Scientist: What surface does this minibinder cover?

Colleague: A patch of loops and adjoining helices on the Pseudomonas rhamnolipids biosynthesis 3-oxoacyl-[acyl-carrier-protein] reductase. Every structure and outcome here reflects a computed view of the interface, not a laboratory measurement.

Scientist: The target sequence is: MHPYFSLQGRTALVTGGTRGIGKMIAKAFVEAGARVYICARDPDACQQVAEELAAFGECRGLAANLANEEGVQQLAATLGQQLDSLDLLVNNAGTTWGAPLESYPAKGWEKVMQLNVTSVFSCIQQLLPLLRRAGSAAHPARIINIGSVAGISSFGEQAYAYGPSKAALHQMSRILARELVSQHINVNVIAPGRFPSKMTQHIGNDEQALAEDVALIPMKRWGREEEMAALAISLASTAGAYMTGNIIPLDGGFSL

The 91-residue starting binder is: GKPDEDPLDERILASDDVDEKIREIAELILEAFKEEGIDVDLTVDEVVELVRKAYDEADEERKRYGLPRSVAYFVIEDDDGNENQVKLTVR

Predicted complex (target, then binder):
Amino acid sequence: MHPYFSLQGRTALVTGGTRGIGKMIAKAFVEAGARVYICARDPDACQQVAEELAAFGECRGLAANLANEEGVQQLAATLGQQLDSLDLLVNNAGTTWGAPLESYPAKGWEKVMQLNVTSVFSCIQQLLPLLRRAGSAAHPARIINIGSVAGISSFGEQAYAYGPSKAALHQMSRILARELVSQHINVNVIAPGRFPSKMTQHIGNDEQALAEDVALIPMKRWGREEEMAALAISLASTAGAYMTGNIIPLDGGFSL
Amino acid sequence: GKPDEDPLDERILASDDVDEKIREIAELILEAFKEEGIDVDLTVDEVVELVRKAYDEADEERKRYGLPRSVAYFVIEDDDGNENQVKLTVR
């Protein structure tokens, strides 16, 4: 792998790293030479995925409930005992809730804003000592927050709190990027559109269903795992050292 | 439990062969839960009832407002008491 894209010698944490986009990024970082920690609530999923990814390099799992301050504090304490520094933080853990407008529950708002915004801020806050120790002018530490096209586009489909939460995450990321640049920590957002997952497998295998699903995407297809991998590696490696404060759609033009 | 990061991905139902499609979706949901390690105490028939109710709600809204598609969400509680939401899309 070209030195500009290598993550050899770097340590990463990927939240929500056991499935979906988080797992794609965790795998990409392992393959690029990073030592990767993944976390999620389910300890069995953490162990299983960490063992799977260990075939490609170094990966470890940590069970953590990031929906509250105590869970974030416990994760940070555990990492502080195991690591002198943290080069890469990917905040991918998130949630949504959908319901009709007239019955949308206040708890849906509370749950979504807590995990997608407040807990991301708390993770950055609690891990800041580790990020500061890793960052230098030559090689800044990296925070990559996983946003969404839902934070840019108005297509929400009854997930009334999700879009606003991702828009808030995008703006919070810009604010933190400005403040943290003097501490040699870059902050960027990947705002994904539609990517394949295990639960959409039936759509991807049906030509008509797929065509209907991608009709509003200008490129007329889902994103590919290697496209997410390449962008994440770019932001994390030497290739991304001069990038901070960016909201980067990876959506085939959906948010245009 | 499953992380509370995202709902299970959407399901798309066309109006043709609705009864067979609903059962197929219910089986896919249970299979996906099993593969993700989400333990639920529900039969296929019980999930069919949940999918049918969500389908009726989404289809009624689509027709009422003349929409090309609509969505409904329903919840499956796992054995740990966690809520797992499924998104159903109807055209």
């Amino acid at each position: 792998m070209h030195p500009y894209f290598s993550l050899q010698g770097r340590t990463a944490l990927v939240t929500g790293g056991t499935r979906g986009i988080g797992k794609m990024i965790a795998k990409a970082f392992v393959e690029a030479g990073a030592r990767v920690y993944i976390c999620a609530r389910d300890p069995d999923a953490c162990q299983q995925v960490a063992e799977e990814l260990a075939a490609f390099g170094e990966c470890r799992g940590l069970a953590a409930n990031l929906a509250n301050e105590e869970g974030v504090q416990q994760l940070a304490a555990t990492l502080g005992q195991q690591l002198d520094s943290l080069d890469l933080l990917v905040n991918n853990a998130g949630t949504t809730w959908g319901a009709p407008l007239e019955s949308y529950p206040a708890k849906g708002w509370e749950k979504v804003m807590q995990l997608n915004v407040t807990s991301v801020f708390s993770c950055i806050q609690q891990l800041l000592p580790l990020l500061r120790r890793a960052g230098s002018a030559a090689h800044p530490a990296r925070i990559i927050n996983i946003g969404s096209v839902a934070g840019i586009s108005s297509f929400g489909e009854q997930a009334y709190a999700y879009g606003p939460s991702k828009a808030a995450l995008h703006q919070m990321s810009r604010i933190l990027a400005r403040e943290l640049v003097s501490q040699h920590i870059n902050v960027n957002v990947i705002a994904p559109g539609r990517f394949p997952s295990k639960m959409t497998q039936h759509i991807g295998n049906d030509e008509q269903a797929l065509a209907e699903d991608v009709a509003l995407i200008p490129m007329k297809r889902w994103g590919r795992e290697e496209e997410m991998a390449a962008l994440a590696i770019s932001l994390a490696s030497t290739a991304g050292a001069y990038m901070t404060g960016n909201i980067i759609p990876l959506d085939g033009g959906f948010s245009l | 439990g499953k992380p509370d990061e995202d709902p299970l991905d959407e399901r798309i139902l066309a109006s043709d062969d609705v009864d067979e499609k609903i059962r197929e979706i219910a089986e896919l949901i249970l299979e996906a839960f099993k593969e993700e390690g989400i333990d639920v105490d529900l039969t296929v028939d019980e999930v069919v009832e949940l999918v049918r109710k969500a389908y009726d709600e989404a289809d009624e809204e689509r027709k009422r407002y003349g929409l090309p598609r609509s969505v409904a969400y329903f919840v499956i509680e796992d054995d740990d008491g966690n809520e797992n939401q499924v998104k159903l899309t109807v055209r």

In the first round, can E10R/E36Q be regarded as beneficial for engaging the target?

Colleague: No, it is predicted to be inconsequential, so the start remains the parent, our best design so far. On the binder's first strand, Arg10 packs against target His202, which Glu10 only grazes, and hydrogen-bonds to the target's Met199 backbone. On the first helix, Gln36 touches Met199 but trades a salt bridge to target Arg19 for a hydrogen bond. Binder Asp4 also loses its bridge to target Arg41, so gains and losses may cancel.

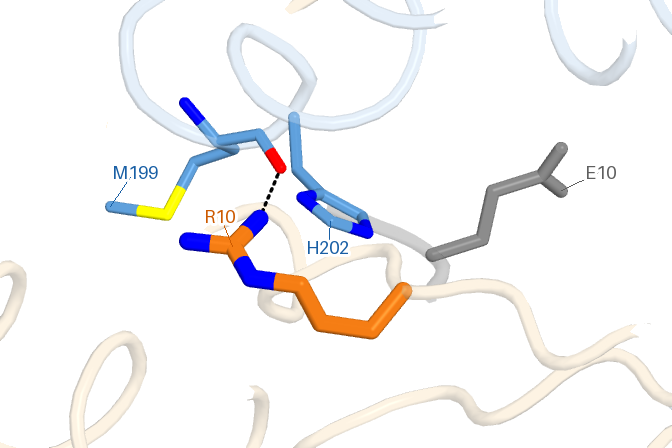
E10R beside target Met199 and His202, with the old side chain gray, the new one orange and target residues blue. Only one of the repeated predictions is pictured each time, with dashes for its possible hydrogen bonds; some don't hold up in repeat predictions, and the text doesn't count them.

Scientist: Tell me if E5W/Q85W/R91N compromises binding.

Colleague: Yes, predicted binding is compromised, and the variant cannot be placed reliably. In the parent, loop residue Glu5 skims the target, third-strand Gln85 rests on target Trp97 and hydrogen-bonds to the neighbouring Gly98 backbone, and terminal Arg91 pairs with target Glu212. Added bulk or lost polar contacts could be responsible.

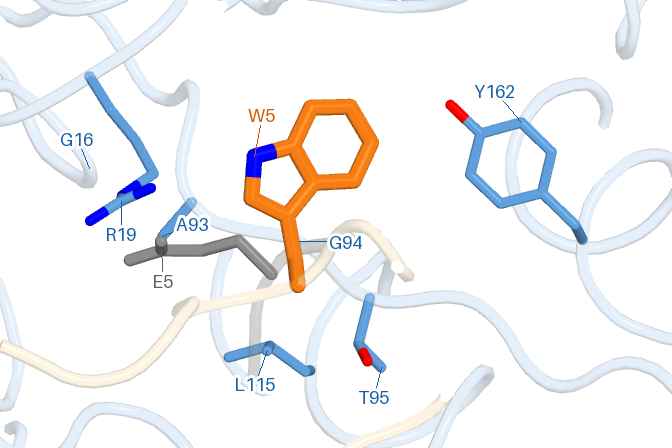
E5W near target Arg19, Gly94 and Thr95.

Scientist: Compare E5Y/R69K/Y73L with the parent: which binds more tightly?

Colleague: The parent, by a wide predicted margin. Its loop residue Arg69 pairs with target Glu157, while its second-strand Tyr73 lies against target Gly98 and Gln158 and hydrogen-bonds to the Glu157 backbone. Leucine's side chain cannot make that bond, but with three mutations and no dependable pose, the cause is uncertain.

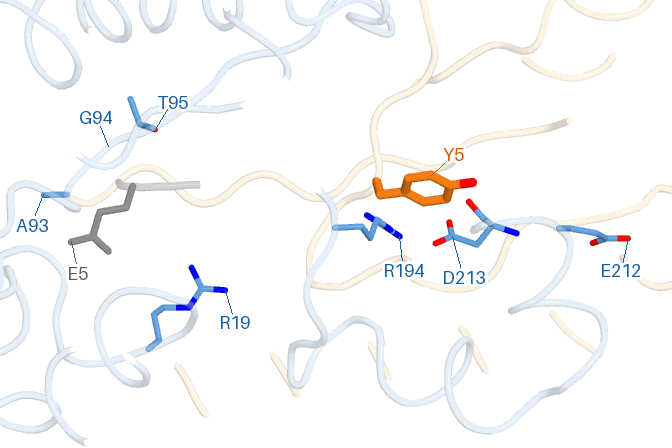
E5Y, overlaid on the parent's pose, with target Arg19, Thr95 and Arg194.

Scientist: Is E5S/Y73E predicted to be the better binder?

Colleague: No, far worse, with no settled placement. Glutamate removes the binder's Tyr73 ring and could put negative charge near target Glu157. Both replacements suggest the tyrosine matters, though binder Glu5 changes each time too.

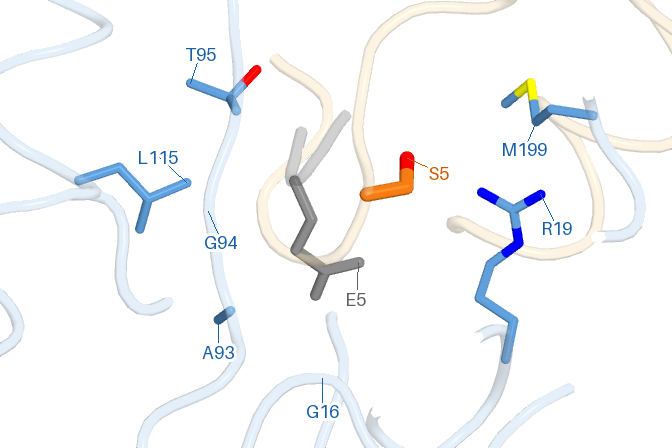
E5S near target Arg19, Thr95 and Met199.

Scientist: Characterise the effect of P7S/E36K/E61L on binding.

Colleague: Very unfavourable: predicted binding suffers badly, and the pose is unresolved. The parent's loop residue Pro7 sits on target Thr96, its Glu36 pairs with target Arg19, and its second-helix Glu61 hardly reaches target Gln158. Serine may loosen the loop, and lysine may repel Arg19.

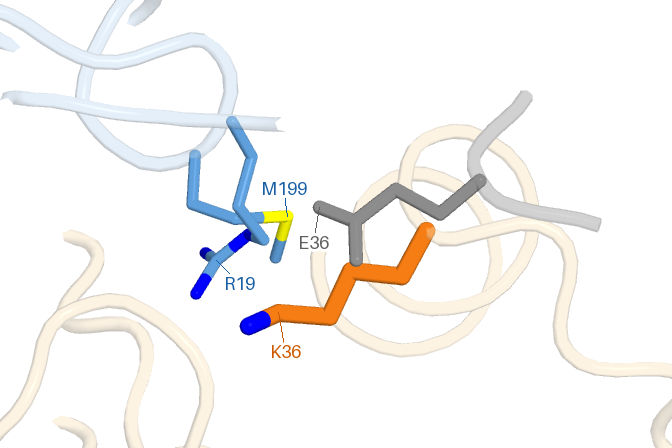
E36K, overlaid on the parent's pose, with target Arg19 and Met199.

Scientist: Can E10F be regarded as beneficial?

Colleague: Yes, it is predicted to be beneficial, and this variant becomes the parent. Binder Phe10 packs against target His202, where glutamate makes little contact. The pose shifts: binder Ser15 hydrogen-bonds to target Gln208 and binder Lys21 pairs with target Asp206, while binder Asp4 loses its bridge to target Arg41. An aromatic ring plausibly suits histidine, but arginine also packs there in the first round without net gain, so the repositioning may matter too.

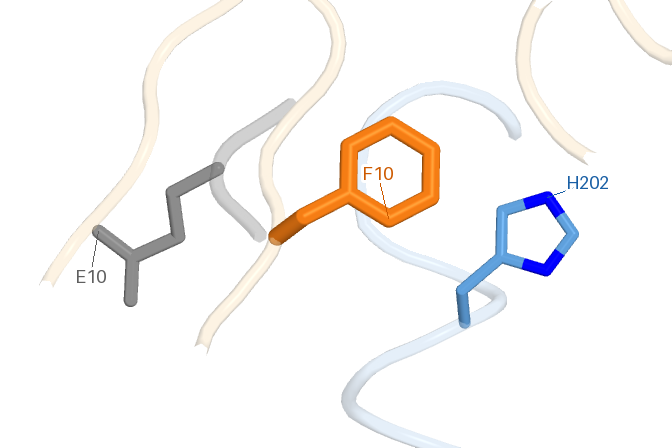
E10F beside target His202.

Scientist: Tell me if Q85N compromises binding.

Colleague: Yes, modelled binding is compromised. Binder Asn85 keeps both the packing on target Trp97 and the bond to the target's Gly98 backbone, so local contacts don't explain it. Perhaps the shorter amide holds them only by moving the binder. The pose does shift, costing binder Glu5 its salt bridge to target Arg19 and binder Asp9 its backbone bond to target Met199.

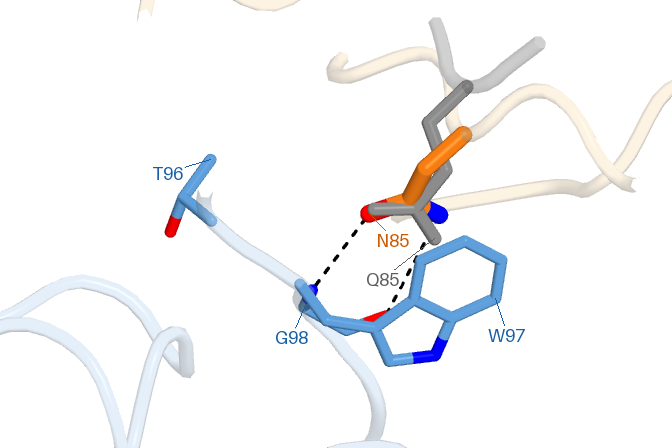
Q85N beside target Thr96, Trp97 and Gly98.

Scientist: Which binds more tightly, D4N/R69H/Q85A or the parent?

Colleague: The parent is expected to, by far, and the variant has no trustworthy pose. Binder Asp4 only skirts the target. Histidine probably cannot replace binder Arg69's bridge to target Glu157, and alanine lacks the amide that reaches target Gly98. Either loss could contribute.

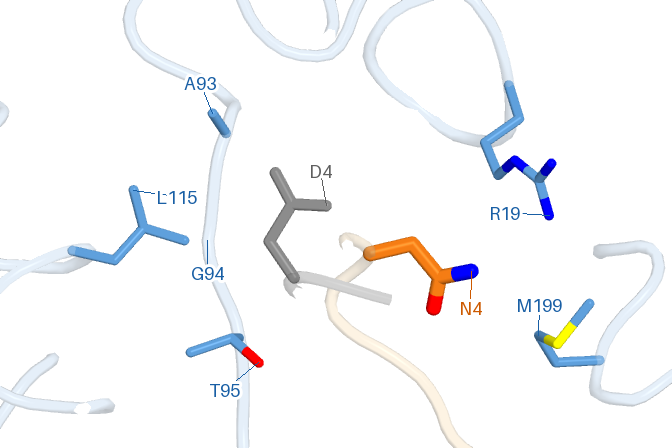
D4N, overlaid on the parent's pose, with target Ala93, Gly94 and Thr95.

Scientist: Is P7K predicted to be the better binder?

Colleague: No, predicted worse. Binder Pro7 packs against target Thr96, whereas lysine merely brushes it. As the pose moves, binder Glu5 exchanges target Arg19 for Ile21, and binder Pro3 leaves target Arg41. Proline's compact, rigid ring may keep this loop seated.

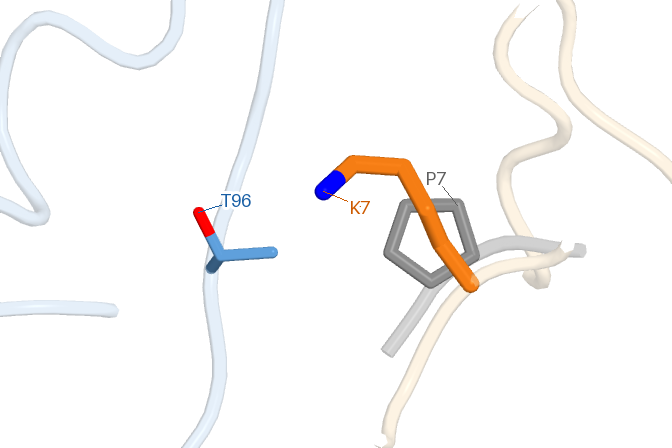
P7K beside target Thr96.

Scientist: Characterise the effect of P3Y/D4L/K87T.

Colleague: Strongly unfavourable for predicted binding, with the placement uncertain. The parent's Pro3 rests on target Arg41, and its third-strand Lys87 forms a salt bridge with target Glu157. Threonine removes that charge, and the larger loop residues may crowd the target, but their effects cannot be separated.

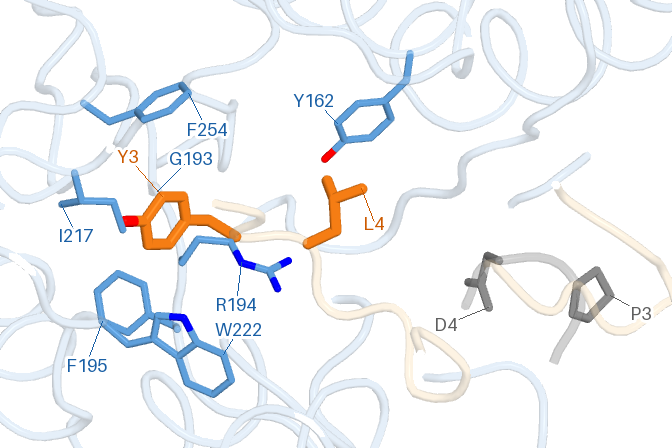
P3Y/D4L, overlaid on the parent's pose, with target Tyr162, Arg194 and Phe195.

Scientist: Can D6W/K21N/N82E be regarded as beneficial?

Colleague: No, it is computed to be inconsequential. The binder's loop gains Trp6 packing on target Thr96 and Tyr162, and its third-strand Glu82 pairs with target Arg41. However, binder Asn21 trades the bridge to target Asp206 for contact with Ile203, and the shifted pose moves binder Phe10 from target His202 to Gln201. These exchanges seem to balance.

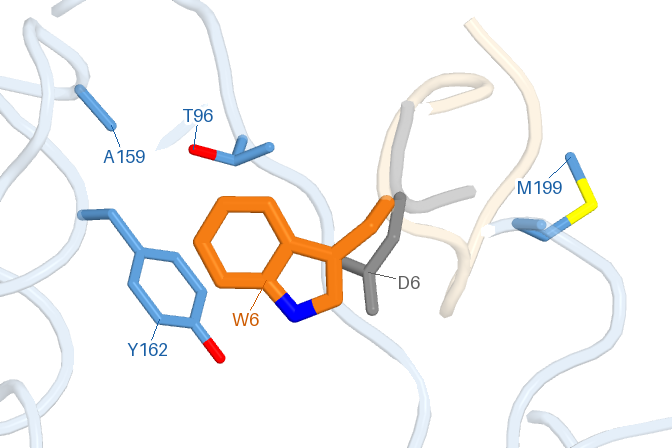
D6W near target Thr96, Tyr162 and Met199.

Scientist: Tell me if P3D/D9E compromises binding.

Colleague: It doesn't; predicted binding strengthens greatly, making this the parent. Binder Asp3 gives up proline's contacts and scarcely meets the target. First-strand Glu9 keeps aspartate's bridge to target Arg194 and backbone bond to Met199, but leans on target Thr200 instead of Ile203. Binder Arg11 leaves the like-charged Arg194 and packs against target Glu212, while binder Leu13 meets target Ala209. Relieved repulsion may help, though neither mutation is isolated.

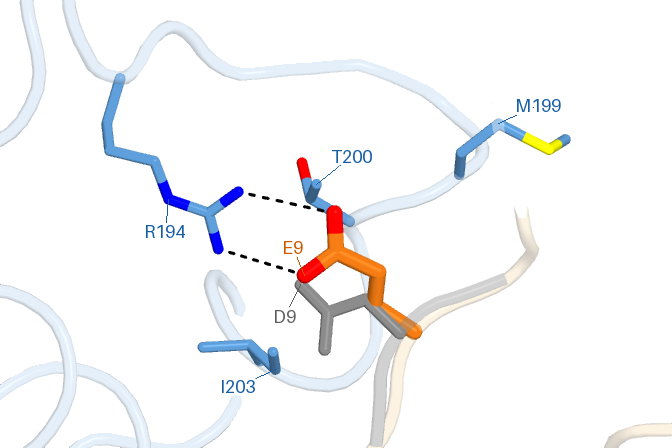
D9E beside target Arg194, Met199, Thr200 and Ile203.

Scientist: Compare V71R/Q85M with the parent: which binds more tightly?

Colleague: The parent, and the predicted gap is large. Second-strand Val71 packs against target Glu157 and Gln158; arginine keeps the former contact and bonds to the latter through its own backbone. Binder Met85 still touches target Trp97 but loses the Gly98 bond. Binder Lys87 stops packing against Glu157 and approaches target Arg194. The missing bond and added repulsion are plausible causes.

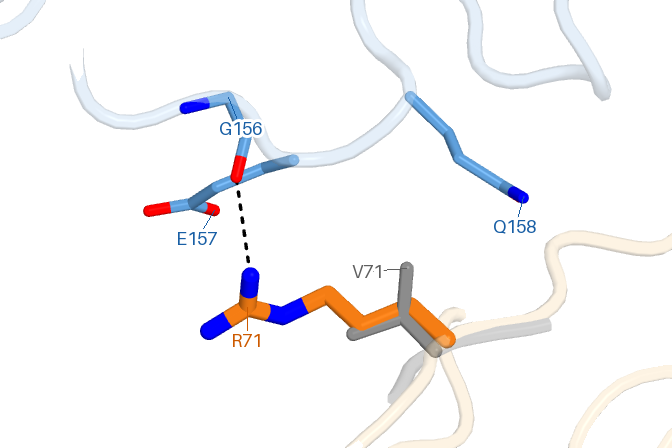
V71R beside target Gly156, Glu157 and Gln158.

Scientist: Is D4L/D6E/A32F predicted to be the better binder?

Colleague: Yes, predicted better, so it becomes the parent. Binder Leu4 gains packing on target Met199 as position 6 relinquishes it. On the first helix, Phe32 reaches target Lys198 and Met199, where alanine has no consistent contact. Binder Asp3 and Glu5 also gain contacts with target Arg41. Nonpolar cover for the methionine may help, but no single mutation can be credited.

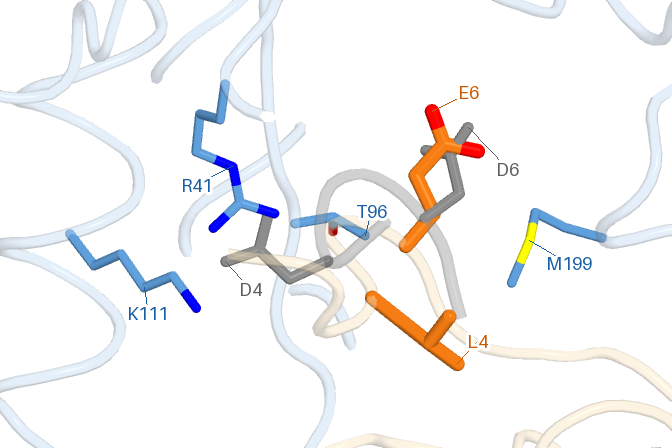
D4L/D6E near target Arg41, Thr96 and Met199.

Scientist: Which design is best overall?

Colleague: P3D/D4L/D6E/D9E/E10F/A32F, predicted to bind far better than the start: GKDLEEPLEFRILASDDVDEKIREIAELILEFFKEEGIDVDLTVDEVVELVRKAYDEADEERKRYGLPRSVAYFVIEDDDGNENQVKLTVR

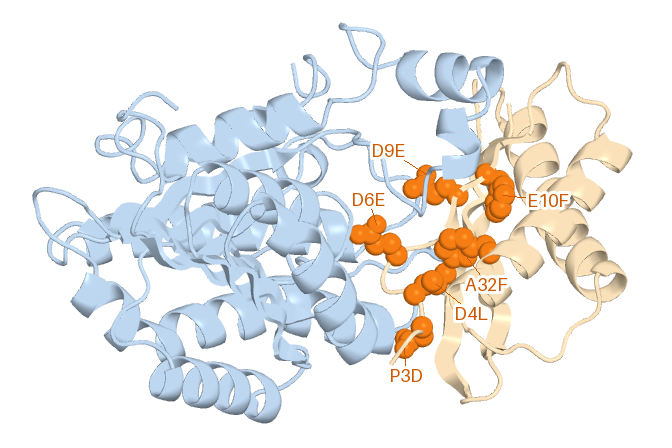
The whole final complex, target pale blue and binder pale orange, with side chains that differ from the start as orange spheres.

Scientist: What does this target want from a binder?

Colleague: The predictions favour nonpolar side chains at binder positions 4, 8 and 32 around target Met199, and an aromatic ring at 10 against target His202. They favour complementary charges: acids at 3, 5 and 9 facing target Arg41 and Arg194, and bases at 11, 21, 87 and 91 facing target Asp213, Asp206, Glu157 and Glu212.

They also favour keeping binder Pro7 on target Thr96, binder Gln85 beside target Trp97 and Gly98, and probably binder Tyr73. Avoid lysine at 7, shortening the amide at 85 and, more tentatively, bringing positive charge near target Arg194.